Q: A single tryptophan stands out among the strands and loops of this site. What protein does it belong to, and what is the starting binder?

The target: MSEQASTPQIRRVEDIEYESVGAADGMEKGVLVGEEHGAPNLAIRRFTLAPGGSVPRHTNEIEHEQYVLEGEYVVGIDDTEYTVSAGDTLHIPAGVVHWYRNEGDEQGAFLCAVPTGDDEIKLVE

The starting minibinder: QRTLTEASIAAMSPEQRAIIEKARRLAERQGMSPERKQRFLDNIFNAMEEYGPKEGVREAFDNV

Predicted complex (target, then binder):
């Protein structure tokens, strides 16, 4: 029964805390703005993916919308591999298998928008 | 932070063990190096110990 959901927020770049993504290799995540900052419906996160970094195959119950900020890397979505680069936009539907691999020598980075609320993540062999 | 061992696996709940075994097979399919595989499994194991089976997997992936 929280009544505090829509307070204006300015999140300064220097205040964003980044943490390693445990299931990934070479990936960090910063929550730019999300539920813990009073955003009731959406969260925007920034992920970095180091050269040689990867995220194994998995699904989420929620959709992802992404905008590539830096670099060039591979995203697997369902049975197709896509090479994405700065300026590209992607949609990963809820429940669809995906994974990432940065085979380049420069950092990749992307914004990722997701719905707030529960999610279930499943490993896909 | 604990390292996953055979003793750890033997002590897990059936649900946690099923997740770890799936993670092991995934790591093999994706060709993870031995070092990367160990980190991957350790991270999932520790997240499940802290948050429970499903919530631990979610925490380890950070909705990526």
């Amino acid at each position: 029964m929280s009544e505090q959901a829509s307070t204006p927020q300015i999140r300064r770049v220097e205040d964003i805390e980044y943490e390693s993504v445990g299931a990934a290799d070479g990936m960090e995540k910063g929550v730019l703005v999300g539920e813990e900052h009073g955003a009731p419906n959406l969260a925007i996160r920034r992920f970095t993916l180091a050269p040689g970094g990867s995220v194994p195959r998995h699904t989420n119950e929620i959709e992802h919308e992404q905008y590539v900020l830096e670099g060039e890397y591979v995203v697997g979505i369902d049975d197709t591999e896509y090479t994405v680069s700065a300026g590209d936009t992607l949609h990963i539907p809820a429940g669809v298998v995906h994974w990432y691999r940065n085979e380049g020598d420069e950092q990749g980075a992307f914004l990722c928008a997701v719905p707030t609320g529960d999610d279930e993540i499943k490993l896909v062999e | 932070q604990r390292t996953l061992t055979e003793a750890s696996i033997a002590a897990m709940s059936p649900e946690q063990r099923a997740i770890i075994e799936k993670a092991r097979r995934l790591a093999e399919r994706q060709g993870m190096s031995p070092e990367r595989k160990q980190r991957f499994l350790d991270n999932i194991f520790n997240a499940m110990e802290e948050y429970g089976p499903k919530e631990g997997v979610r925490e380890a992936f950070d909705n990526v």

A: The target is a cupin domain-containing protein from unclassified Halobacteriales, possibly just one domain of it. All structures and effects on binding here are computed, not measured. Each trial is compared with the template, the best design so far.

Q: What does R29K+F61M do?

A: It is computed to be neutral, so the template stays. Binder Lys29 still touches target Glu125. Binder Met61 keeps Phe61's contacts with target Ala23, Pro56, His58, Ile121 and Leu123, but misses Val55.

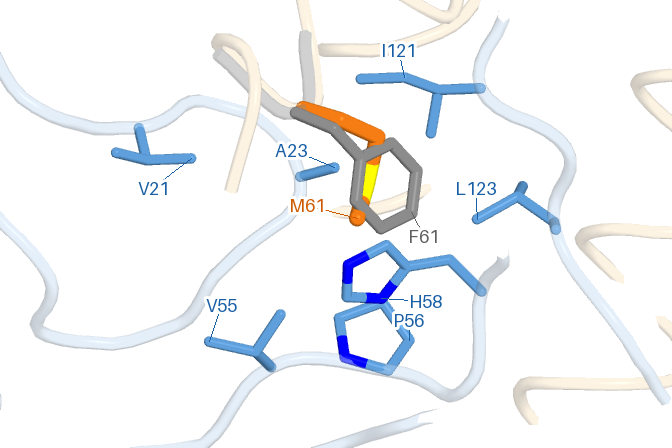
F61M near target Pro56, His58 and Ile121, with the old side chain gray, the new one orange and target residues blue. In every panel, a dashed line is a polar contact in that particular model; the text follows the consensus of the predictions, so the two can differ.

Q: And R58F+D62A?

A: This pair is computed to be strongly unfavorable, with no reliable pose. In the template, binder Arg58 hydrogen-bonds to the target's Asp119 backbone, and binder Asp62 forms a salt bridge with target Lys29. Neither replacement side chain can do that, though either loss could be responsible.

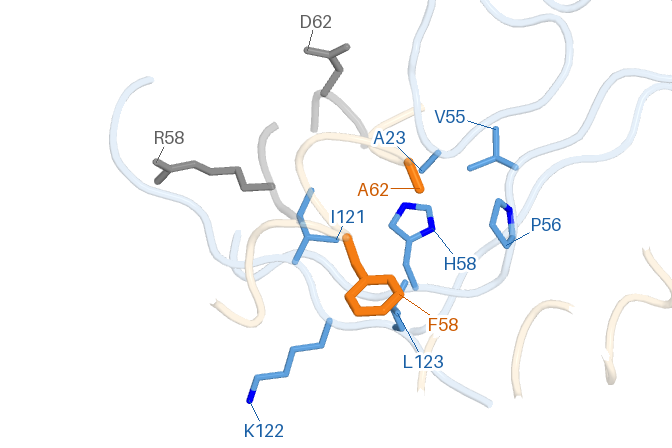
R58F+D62A, laid onto the template's pose, near target Pro56, His58 and Ile121.

Q: What about R29K+V57K?

A: It is computed to be strongly unfavorable, and the binder's placement becomes uncertain. Binder Val57 rests against target Ile121, a greasy contact that probably suits a charged lysine poorly.

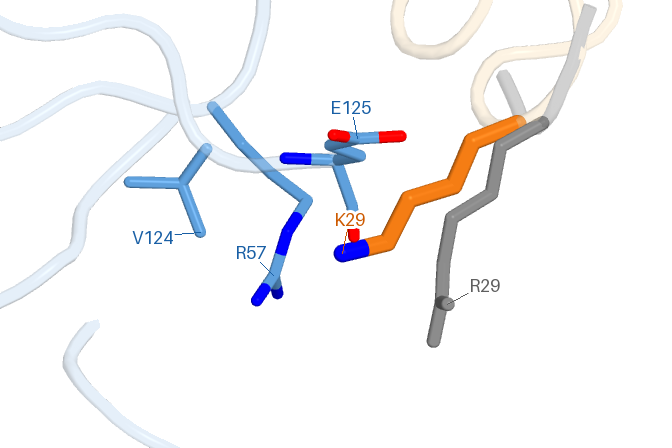
R29K, laid onto the template's pose, near target Arg57 and Glu125.

Q: How does R36E+F61L fare?

A: It too is computed to be strongly unfavorable, without a dependable pose. Binder Arg36 pairs with target Asp25, which glutamate might repel, while leucine offers less surface than binder Phe61. Their effects cannot be separated.

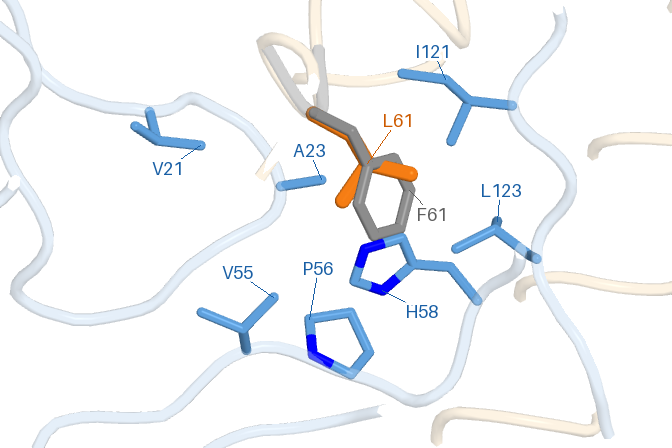
F61L near target Val55, Pro56 and Leu123.

Q: And R29K alone?

A: That is computed to be neutral, with the binder's lysine still against target Glu125. This points to V57K as the problem in the earlier pair.

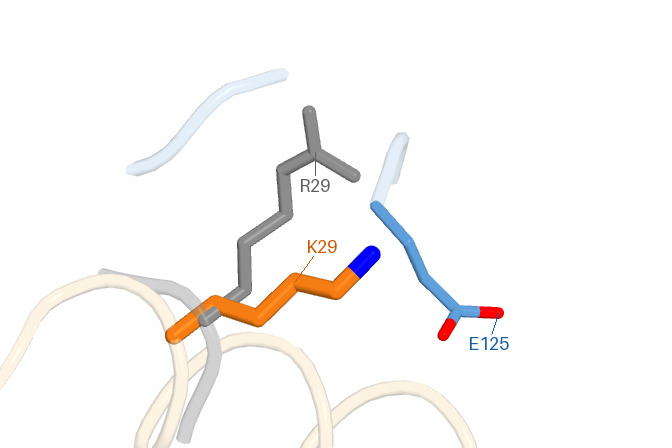
R29K beside target Glu125.

Q: What happens with R39T?

A: The effect is computed to be negligible. Binder Arg39 loses its salt bridge to target Asp25, and threonine makes no lasting contact. The bridge seems dispensable, perhaps because binder Arg36 also pairs with Asp25.

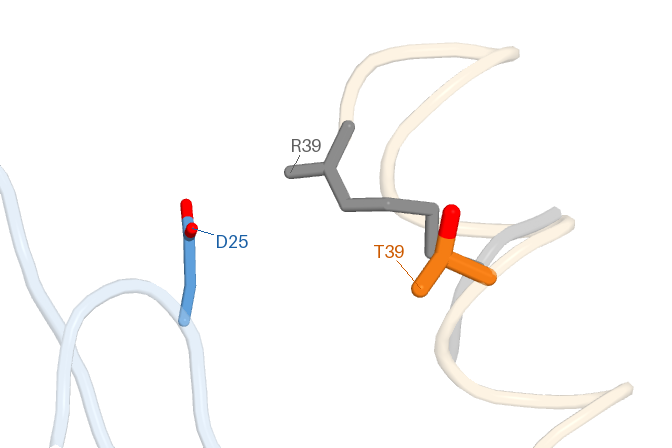
R39T beside target Asp25.

Q: K54E+N63F?

A: These changes are computed to be unfavorable, leaving the pose in doubt. Glutamate puts a negative charge where binder Lys54 touches target Glu120, and phenylalanine cannot make binder Asn63's hydrogen bond to target Asp119. Either might matter.

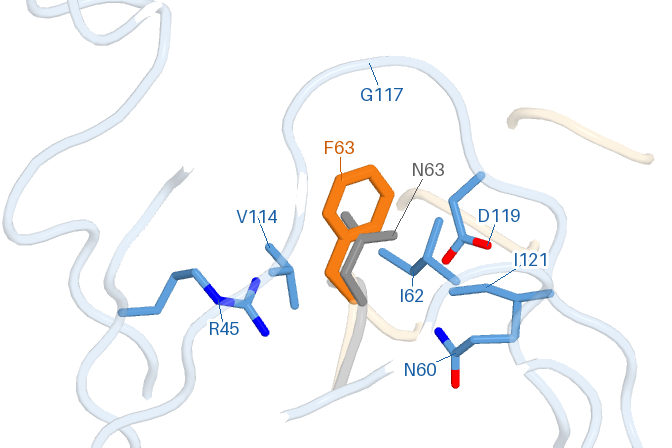
N63F near target Arg45, Asp119 and Ile121.

Q: What does Q30N+F61L give?

A: The result is computed to be unfavorable, again with no trustworthy pose. Binder Gln30 touches target Pro56 and hydrogen-bonds to the Arg57 backbone, which the shorter asparagine may not reach. Leucine at binder position 61 is also suspect, though never tried alone.

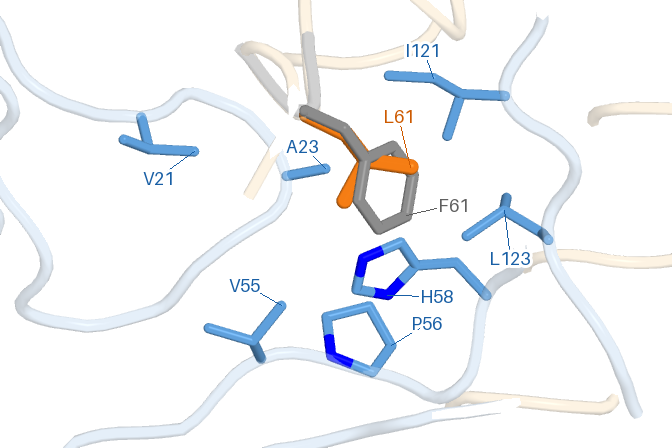
F61L near target Ala23, His58 and Ile121.

Q: And R58P?

A: Proline here is computed to be strongly unfavorable, and no clear pose emerges. It removes binder Arg58's hydrogen bond to target Asp119 and probably distorts the binder's fourth helix, which carries Val57 and Phe61.

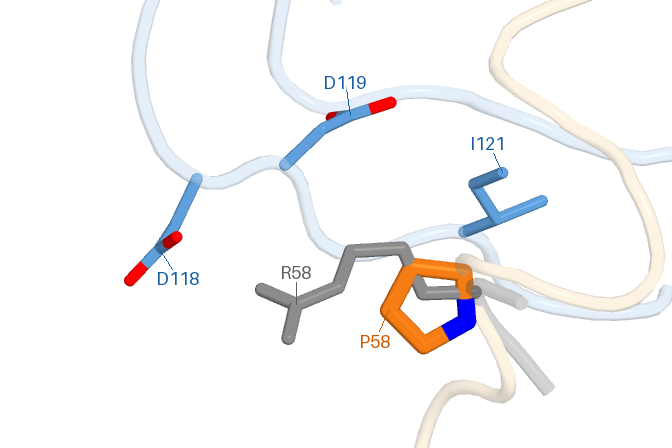
R58P near target Asp118, Asp119 and Ile121.

Q: How about F61H+V64A?

A: The pair is computed to be strongly unfavorable, with the placement unresolved. Histidine is more polar than binder Phe61, and alanine trims binder Val64, which nestles against target Met27, Phe47, Val55 and Tyr100. Both plausibly weaken hydrophobic packing.

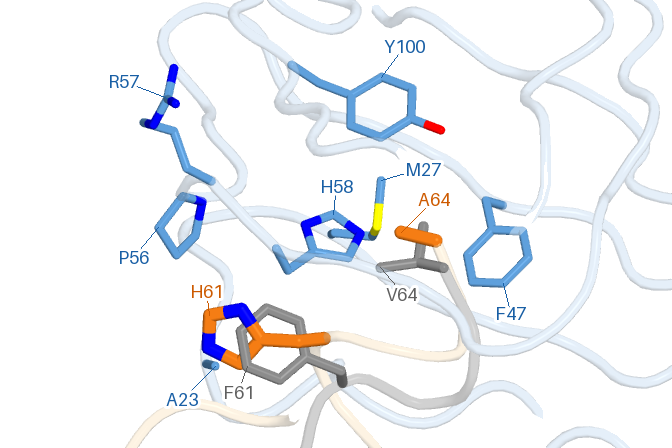
F61H+V64A near target Met27, Phe47, His58 and Tyr100.

Q: Q30S+D62Y?

A: It is computed to be unfavorable. Binder Ser30 only grazes target Pro56 and loses the bond to Arg57. Binder Tyr62 keeps a backbone hydrogen bond to target Arg45 but gives up Val21 and Lys29. The cost could come from either.

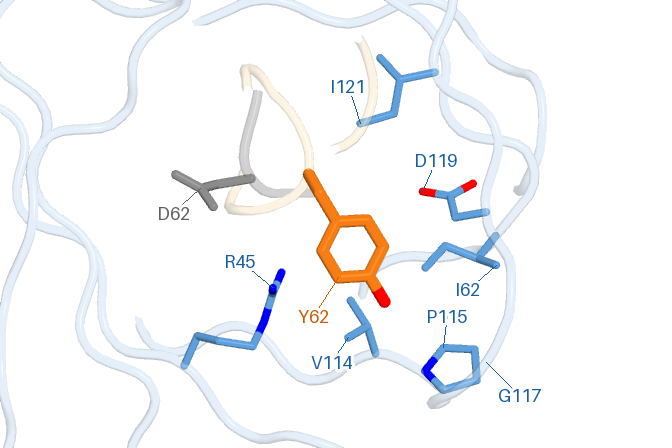
D62Y near target Arg45, Asp119 and Ile121.

Q: What about Q30F+N63G?

A: This pair is computed to be favorable and becomes the template. Binder Phe30 gives up the bond to target Arg57 but spreads across Ser54, Val55, Pro56, Trp99 and Arg101, with a backbone hydrogen bond to Arg101. Binder Gly63 loses its bonds to target Asp119 and His64 while keeping the one to Arg45. The ring's broad packing is a plausible cause, but glycine's flexibility may also help the binder's tail settle.

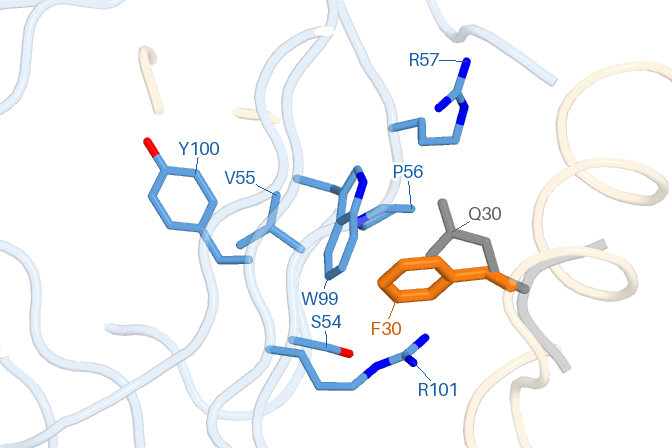
Q30F near target Pro56, Trp99 and Arg101.

Q: And R25I+V64A on that template?

A: Together they are computed to be unfavorable. Binder Ile25 touches target Glu125 but cannot form arginine's salt bridge. Binder Ala64 loses its packing against target Met27, Phe47 and Tyr100, and its backbone bonds shift to His98 and Tyr100. Either loss may explain the result.

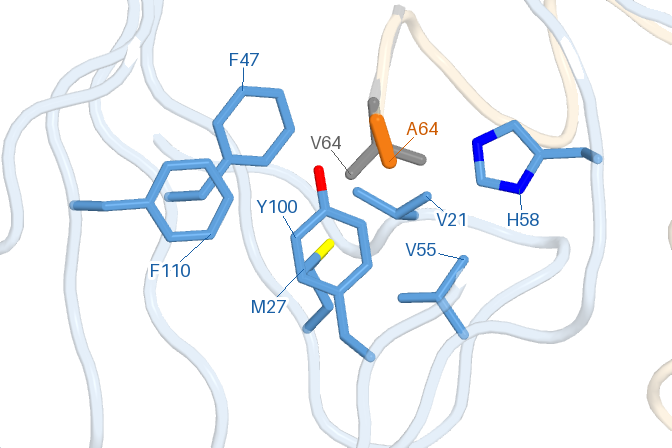
V64A near target Met27, Phe47 and Tyr100.

Q: What does F61M+G63N do?

A: It is computed to be strongly unfavorable. Binder Met61 misses target Val55 and Pro56, and although binder Asn63 regains target Asp119, binder Phe30 loses Trp99 and its bond to Arg101. Methionine was tolerated earlier, so its effect may depend on its neighbors, or Gly63 may matter here.

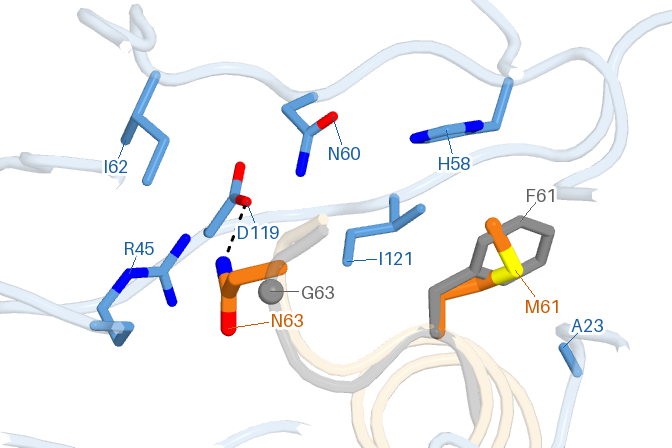
F61M+G63N near target Arg45, His58, Asp119 and Ile121.

Q: N43A+D62N?

A: These changes are computed to be favorable, and both are carried forward. Binder Ala43 still touches target Gly22, without asparagine's hydrogen bond. Binder Asn62 trades the salt bridge for hydrogen bonds to target Lys29 and Glu19. A neutral amide may suit these oppositely charged neighbors, though neither change is isolated.

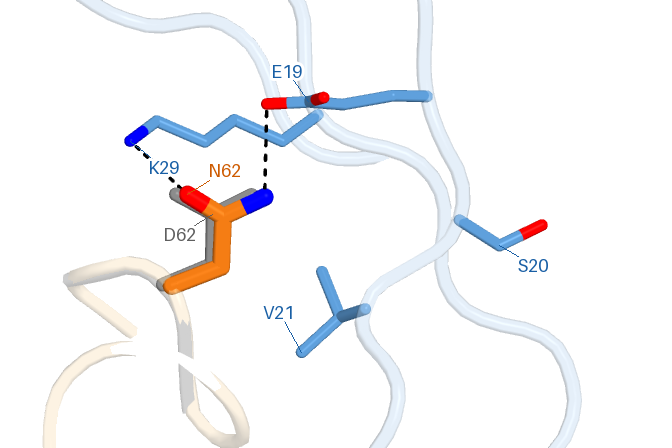
D62N near target Glu19, Val21 and Lys29.

Q: And R36F?

A: On its own, this change is computed to be favorable, and it joins the template. Binder Arg36 has a salt bridge to target Asp25 and, by now, hydrogen bonds to Ser54. Phenylalanine abandons these and lies against the target's Ala23, Ala24 and Asp25. Covering that alanine-rich loop apparently outweighs the polar bonds.

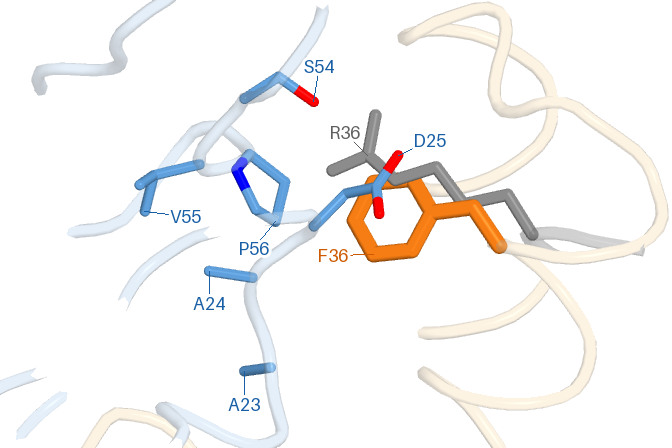
R36F near target Ala23, Ala24, Asp25 and Ser54.

Q: What about A23G+K54R?

A: The pair is computed to be neutral and is not kept. Binder position 23 only brushes target Leu123 either way. Binder Arg54 turns a faint contact with target Glu120 into a salt bridge, without a net predicted gain.

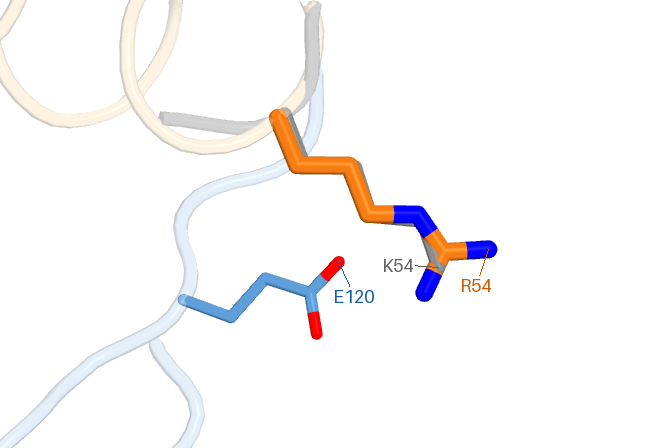
K54R beside target Glu120.

Q: Which design comes out best?

A: The one carrying Q30F+R36F+N43A+D62N+N63G. It is computed to be far more favorable than the start, with a confidently predicted interface.

Its sequence: QRTLTEASIAAMSPEQRAIIEKARRLAERFGMSPEFKQRFLDAIFNAMEEYGPKEGVREAFNGV

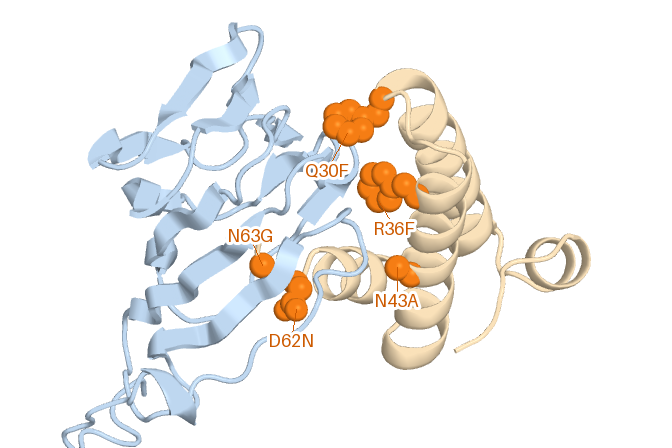
The final complex, with the target pale blue, the binder pale orange and side chains that differ from the start as orange spheres.

Q: So what does this target want from a binder?

A: The predictions favor hydrophobic packing at several binder positions. Phe61 covers the target patch around Pro56, His58, Ile121 and Leu123, with Val57 alongside. Phe30 reaches target Trp99, Phe36 covers the Ala23 loop, and Val64 sits against Met27 and Phe47.

They also favor a neutral amide at binder position 62, by target Glu19 and Lys29, and small residues at 43 and 63, although these and Phe30 arrive in paired changes. Binder Arg25 and Arg58 seem worth keeping for target Glu125 and Asp119, while binder positions 29 and 39 tolerate the replacements tried.

The predictions argue against proline at binder position 58 and lysine at 57. Less certainly, they discourage shortening 30 or 64, glutamate at 36 or 54, and leucine or histidine at 61.